# Nanobody mutants against an integration host factor-like protein

The binder, a 116-residue nanobody, covered a surface of helices and their connecting loops, where aliphatic side chains lay among polar and charged ones. This surface belonged to an integration host factor-like helix-two turn-helix domain-containing protein from Actinomycetota.

Target sequence: MAVPVLTNEQRIAASAKAVEVRIKRAALRRQLKESQISFNDVLAVAESDDIVSGMRVVTILESLPGIGKVKAATLMETCEIAFSRRMKGLGTTQAQKLRIALNGRAS

Starting nanobody: QLQLVESGGGLVQAGGSMRLSCAASGTISTYIMGWHRQAPGKQRELVAKIILEFTAYDDSVKGRFTISRDNTKNTVYLQMNSLKVEDTAVYYCAAYLPGSDTPDYWGQGTQVTVSS

Co-folded model of the target and the binder:
Amino acid sequence: MAVPVLTNEQRIAASAKAVEVRIKRAALRRQLKESQISFNDVLAVAESDDIVSGMRVVTILESLPGIGKVKAATLMETCEIAFSRRMKGLGTTQAQKLRIALNGRAS
Amino acid sequence: QLQLVESGGGLVQAGGSMRLSCAASGTISTYIMGWHRQAPGKQRELVAKIILEFTAYDDSVKGRFTISRDNTKNTVYLQMNSLKVEDTAVYYCAAYLPGSDTPDYWGQGTQVTVSS
């Protein structure tokens, strides 16, 4: 059995990438919680950004103001979205159901 | 209040490149900024959006256009590569108040014409 040996430069780059991913996802979650960006903004970003497209849908919902773990889980179930679903796997119909459910709550 | 002025448009051959600039009258670091375009006889449509530190693009321009900004100059850019005749339009800079889904401020527009 052989385990690949990374150079110090490769190890540093991988660690820097992991930090970048965590910082970017934390920033998105904070901006959603503070209403600086909308769910529609996240849908648009997920089509162009691999870091955001890899986030779980339930994590995005939990980041919205007034939506905790229970409400997010209820939304996932009501909209027929598997709990493990990531943003890149969210179908057009499911996204529409979420938008409608979230807009009604925002009013 | 916030005023937006586009520049950099003009005539370019298909396959060419062009960079649009949008100078803002004030601090843009907290705004969502975007570029829209309106082709003759068509409705104005979103091209690219810079959402704080994230970007989003219309499918028709992905891989060819890049939106960016320089907060120290209060300027937003649209780098357009591999231009097509279909990209011919008036291009508008737009700014969104936090949480807004529609632009709150618009520039006057700059014409981009792509010739075959």
């Amino acid at each position: 059995m052989a385990v690949p040996v990374l150079t110090n430069e490769q190890r540093i780059a991988a660690s820097a990438k992991a930090v970048e991913v965590r910082i970017k996802r934390a920033a998105l979650r904070r901006q959603l919680k503070e209403s600086q960006i909308s769910f529609n903004d996240v849908l648009a970003v997920a089509e162009s950004d691999d870091i955001v497209s890899g986030m779980r849908v339930v994590t995005i919902l939990e980041s919205l103001p007034g939506i905790g773990k229970v409400k997010a889980a209820t939304l996932m179930e009501t909209c027929e979205i598997a709990f493990s679903r990531r943003m890149k796997g969210l179908g057009t119909t499911q996204a529409q159901k979420l938008r409608i459910a979230l807009n009604g709550r925002a009013s | 209040q916030l005023q937006l002025v586009e520049s950099g448009g003009g005539l370019v051959q298909a396959g060419g490149s062009m960079r649009l600039s949008c100078a803002a009258s004030g601090t843009i670091s907290t705004y969502i900024m975007g570029w829209h375009r309106q082709a003759p006889g068509k409705q104005r449509e979103l091209v690219a959006k810079i959402i704080l530190e994230f970007t989003a693009y219309d499918d028709s321009v992905k891989g060819r256009f890049t939106i960016s900004r320089d907060n120290t100059k209060n300027t937003v850019y649209l780098q357009m590569n591999s231009l097509k005749v279909e990209d011919t339009a008036v291009y508008y800079c737009a700014a969104y108040l936090p949480g807004s889904d529609t632009p709150d401020y618009w520039g006057q527009g700059t014409q981009v014409t792509v010739s075959s």

Every structure and outcome here reflects a computational prediction of the interface rather than a laboratory measurement. Each mutant was made from, and compared with, the best design at that point, called the parent. Numbering is sequential along each chain and follows no antibody scheme.

## 1. Tyr57Glu

Binder Tyr57, in CDR2, hydrogen-bonded through its backbone to target Ser48. The Tyr57Glu substitution was predicted to reduce affinity sharply, and the mutant could not be placed reliably on the target. A backbone bond does not explain this, although the added charge may have been repelled by the target's acidic Glu47 and Asp49.

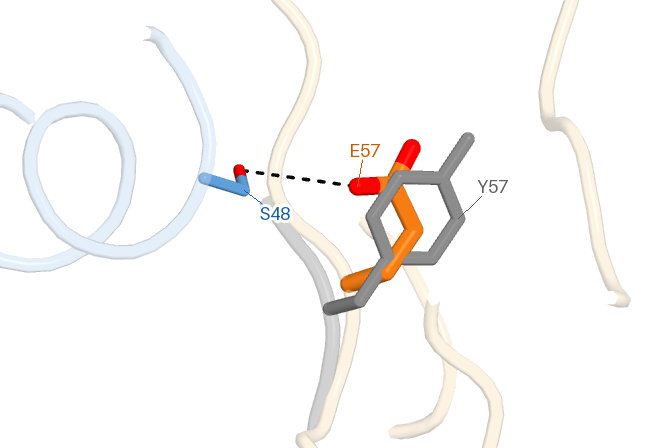
Tyr57Glu beside target Ser48, with the old side chain in gray, the new one in orange and the target in blue. These views use one predicted model apiece and draw its polar contacts as dashes; the text counts only contacts that most of the models share.

## 2. Leu52Asp

Leu52, also in the binder's CDR2, rested against target Gln31 and Ile37. Bearing Leu52Asp, the nanobody was expected to bind far less strongly. No dependable complex emerged, plausibly because a short, charged side chain is costly to bury beside an isoleucine.

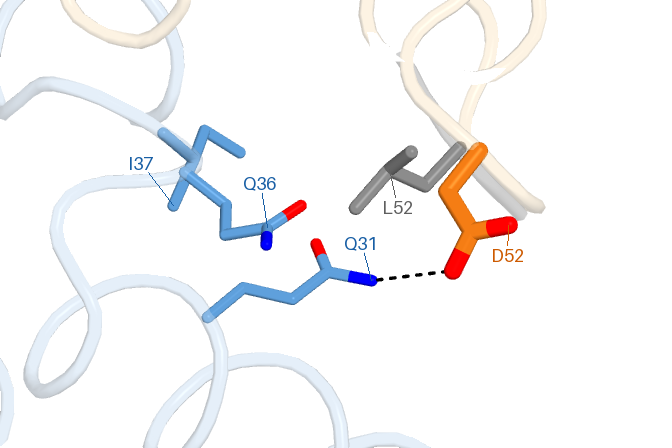
Leu52Asp with target Gln31, Gln36 and Ile37.

## 3. Phe54Trp

The ring of CDR2 residue Phe54 lay on a largely hydrophobic patch formed by target Lys24, Leu28, Val45 and Val52. In our computational screen, Phe54Trp was predicted to strengthen binding, and this mutant became the parent. Tryptophan kept those contacts, reached target Asp49 and hydrogen-bonded to target Gln31. Its larger ring probably covered the patch more fully, while supplying an NH donor that phenylalanine lacks.

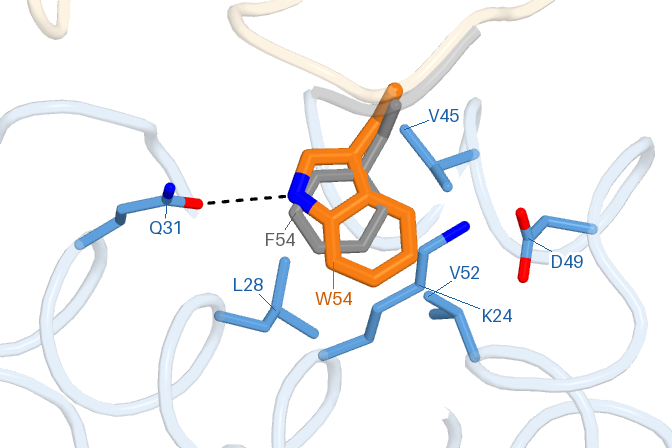
Phe54Trp among target Lys24, Leu28, Gln31, Val45, Asp49 and Val52.

## 4. Trp54His

The binder's new Trp54 spanned that patch and bonded to target Gln31. The Trp54His substitution greatly reduced predicted affinity and left the binding orientation uncertain. Histidine can also donate a hydrogen bond, but was probably too small and polar for the target's leucine and valines.

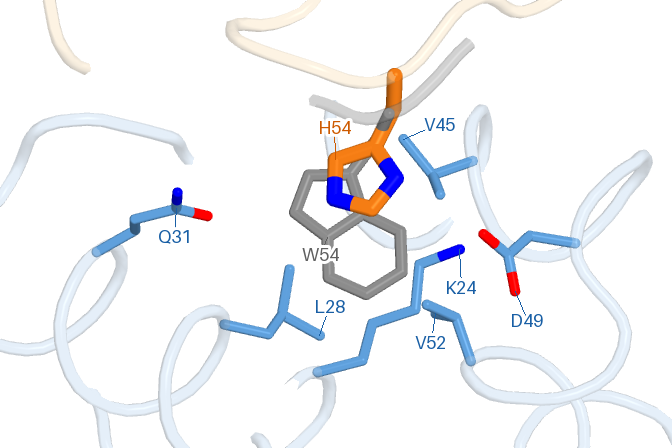
Trp54His with target Lys24, Leu28, Gln31, Val45, Asp49 and Val52.

## 5. Pro98Glu

In CDR3, Pro98 only grazed target Ser35 and Gln36. With Pro98Glu, the binder was predicted to bind less strongly, even though glutamate packed against Gln36. Losing proline's restraint on the loop may have cost more than the closer contact returned.

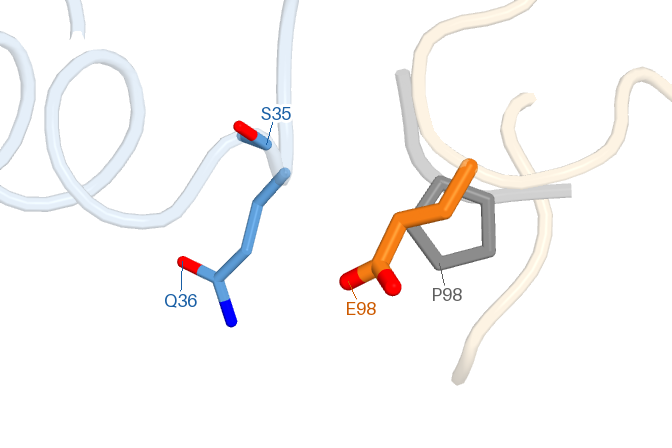
Pro98Glu beside target Ser35 and Gln36.

## 6. Trp54Glu

Binder Trp54 touched target Lys24 and Asp49 as well as the aliphatic residues of the patch. Trp54Glu was predicted to weaken binding severely, and no convincing bound arrangement was found. Any attraction to Lys24 was presumably outweighed by the loss of ring packing and by placing a carboxylate on a nonpolar surface near Asp49.

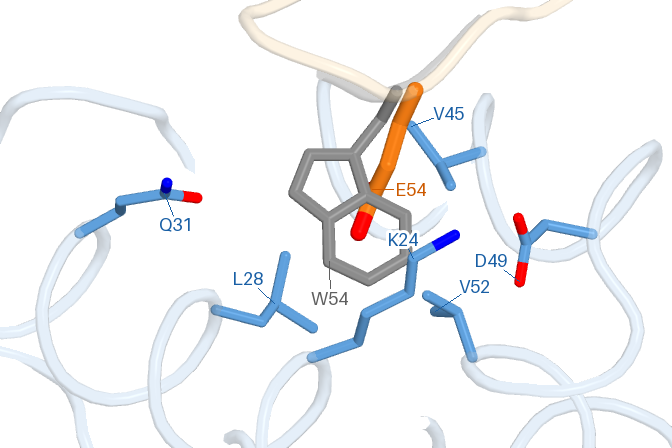
Trp54Glu, laid onto the parent's pose, with target Lys24, Leu28, Gln31, Val45, Asp49 and Val52.

## 7. Glu53Thr

Glu53 of CDR2 formed a hydrogen bond with target Gln31. The Glu53Thr substitution reduced computed affinity. Threonine made only marginal contact with Gln31, suggesting that it was too short to keep the bond.

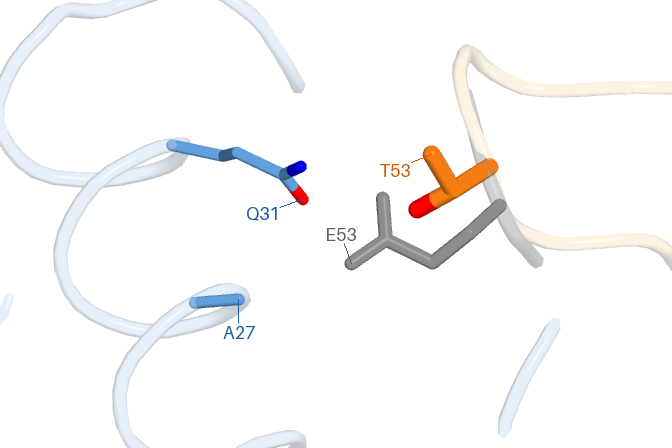
Glu53Thr near target Ala27 and Gln31.

## 8. Lys49His

The binder's Lys49, in CDR2, formed a salt bridge with target Asp41. Bearing Lys49His, the nanobody was modelled as binding much less strongly, with no well-defined position on the target. Histidine, being shorter and mostly neutral, probably could not replace the charge pair.

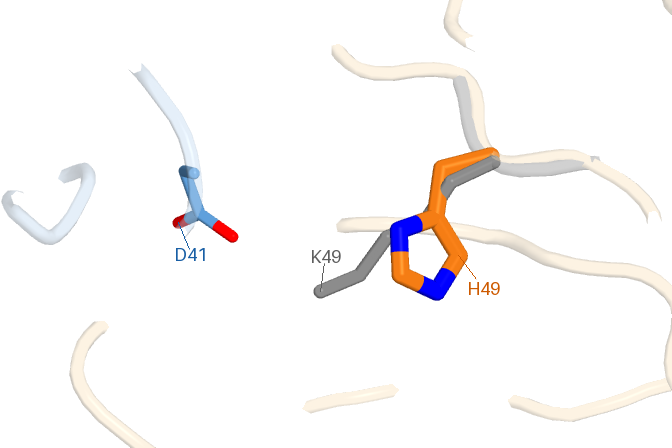
Lys49His, superimposed on the parent's pose, with target Asp41.

## 9. Thr55Tyr

CDR2 residue Thr55 lightly brushed target Val45 and Ser48. In our screen, Thr55Tyr was predicted to strengthen binding greatly, and it was carried forward with Phe54Trp. Tyrosine touched the same two residues just as lightly, so the contacts did not explain the gain.

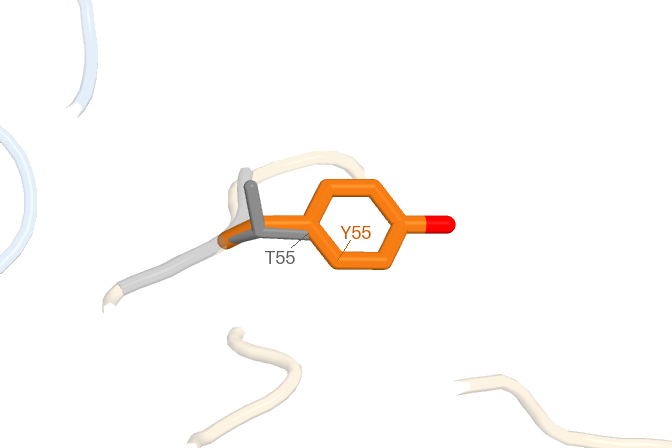
Thr55Tyr, with no target residue close enough to be drawn.

## 10. Ile32Ser

Ile32, in CDR1, made glancing contact with target Gln36 and Asp41. The Ile32Ser substitution enhanced predicted affinity and was added to the parent. Serine had no persistent target contact, but the interface shifted. Binder Trp54 took over from Leu52 in packing against target Ile37, and binder Tyr57 lost its backbone bond to target Ser48. The smaller side chain may have let CDR2 settle more favorably.

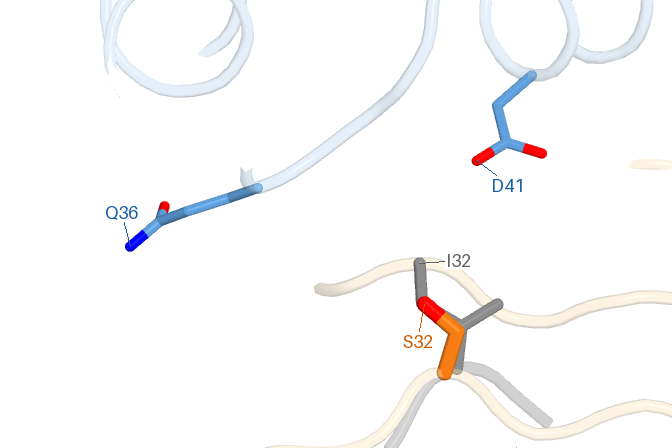
Ile32Ser with target Gln36 and Asp41.

## 11. Lys49His

In the updated parent, binder Lys49 still paired with target Asp41. With Lys49His in this background, the binder was expected to bind less strongly. Histidine scarcely reached Asp41, binder Trp54 lost target Ile37, and binder Tyr57 regained its bond to target Ser48. The penalty was milder than before, perhaps because the improved parent could better withstand losing the salt bridge.

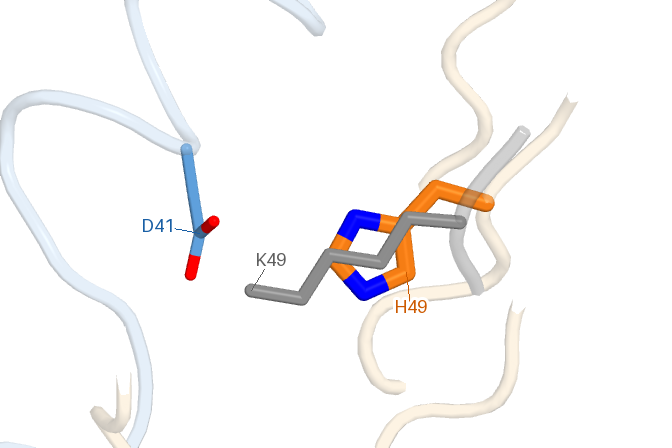
Lys49His beside target Asp41.

## 12. Tyr55Phe

Binder Tyr55 sat just within reach of target Val45 and Ser48. Tyr55Phe was predicted to leave binding about the same, so tyrosine stayed. Phenylalanine made the same faint contacts. The hydroxyl therefore seemed dispensable, pointing to the aromatic ring as the source of the earlier gain over threonine.

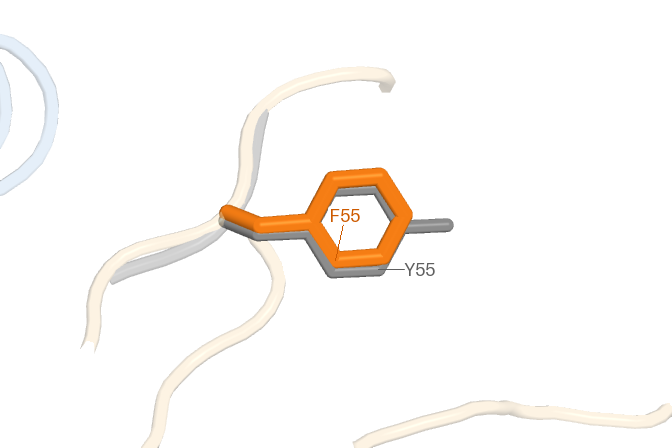
Tyr55Phe, with no target residue near enough to appear.

## 13. Asp101Arg

Asp101 of CDR3 hydrogen-bonded to target Ser38 and Asn40 and packed against the latter, while lying near the like charge of target Asp41. The Asp101Arg substitution sharply reduced modelled affinity. Arginine lost these contacts and bonded to target Asn103 instead. The short carboxylate's hydrogen bonds were apparently worth more than relief from charge repulsion.

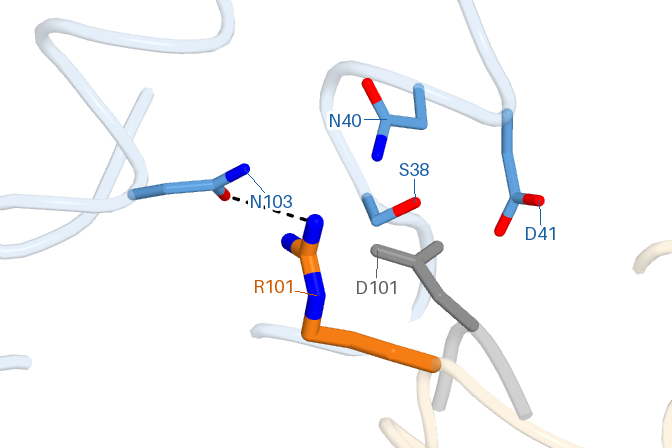
Asp101Arg with target Ser38, Asn40, Asp41 and Asn103.

## 14. Trp54Phe

By now binder Trp54 contacted target Ile37 in addition to its original partners. Bearing the reversion Trp54Phe, the nanobody was predicted to bind less strongly. Phenylalanine retained target Lys24, Leu28, Val45 and Val52, but not Gln31, Ile37 or Asp49. Binder Ala56 also lost target Val45, while binder Leu52 and Tyr57 recovered their earlier contacts. Tryptophan's greater reach and its hydrogen bond likely accounted for its advantage in both backgrounds.

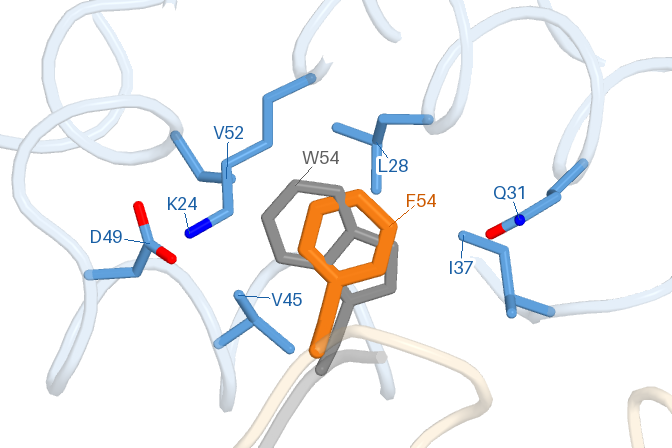
Trp54Phe among target Lys24, Leu28, Gln31, Ile37, Val45, Asp49 and Val52.

## 15. Leu52Phe

In this parent, binder Leu52 leaned only on target Gln31. Leu52Phe was predicted to leave binding essentially unchanged and was not kept. Phenylalanine held on to Gln31 and added target Gln36. Taken with the earlier aspartate mutant, this suggested that nonpolar character mattered more here than exact size.

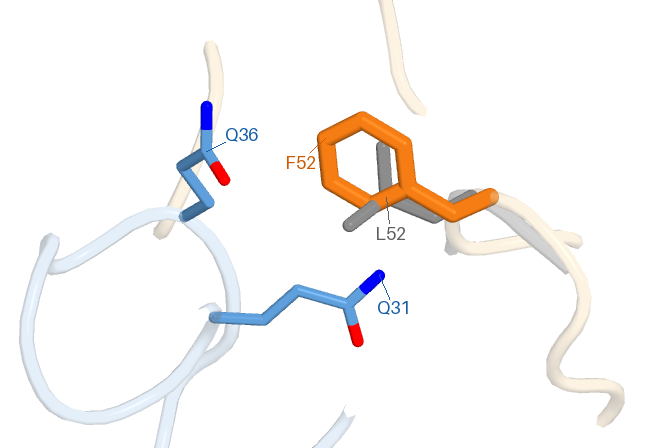
Leu52Phe beside target Gln31 and Gln36.

## 16. Trp54Glu

Binder Trp54 still covered the target's hydrophobic patch, including Ile37, and bonded to target Gln31. In this background, the Trp54Glu substitution was computed to reduce affinity drastically, again without a credible complex. The gains at binder positions 32 and 55 evidently could not offset exchanging the large ring for a charge.

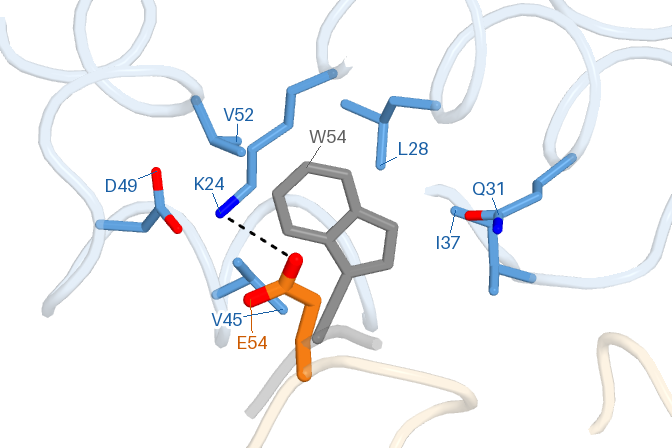
Trp54Glu with target Lys24, Leu28, Gln31, Ile37, Val45, Asp49 and Val52.

## The best design and what the target wants

The top-ranked design was Ile32Ser+Phe54Trp+Thr55Tyr. It had a confidently modelled interface and was predicted to bind far better than the starting nanobody.

Final sequence: QLQLVESGGGLVQAGGSMRLSCAASGTISTYSMGWHRQAPGKQRELVAKIILEWYAYDDSVKGRFTISRDNTKNTVYLQMNSLKVEDTAVYYCAAYLPGSDTPDYWGQGTQVTVSS

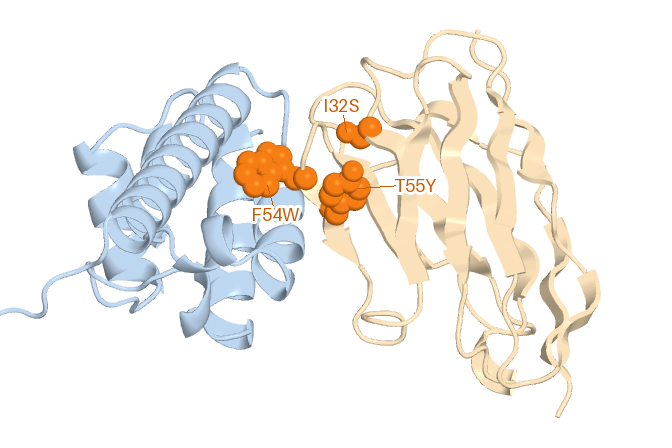
The final complex, with the target in pale blue, the binder in pale orange and the side chains that differ from the start as orange spheres.

The predictions favored an interface carried by CDR2, with tryptophan at binder position 54 covering target Leu28, Ile37, Val45 and Val52 and bonding to Gln31. Around it they favored polar side chains of suitable length and charge: binder Lys49 for target Asp41, binder Glu53 for target Gln31, and CDR3's Asp101 for target Ser38 and Asn40. Leucine and phenylalanine served about equally at binder position 52.

Binder positions with little direct contact also mattered. The predictions preferred an aromatic ring at 55, serine over isoleucine at 32, and proline over glutamate at 98. They argued against acidic residues at 52, 54 or 57, a smaller ring at 54, and mutations that gave up the salt bridge at 49 or the hydrogen bonds at 53 and 101.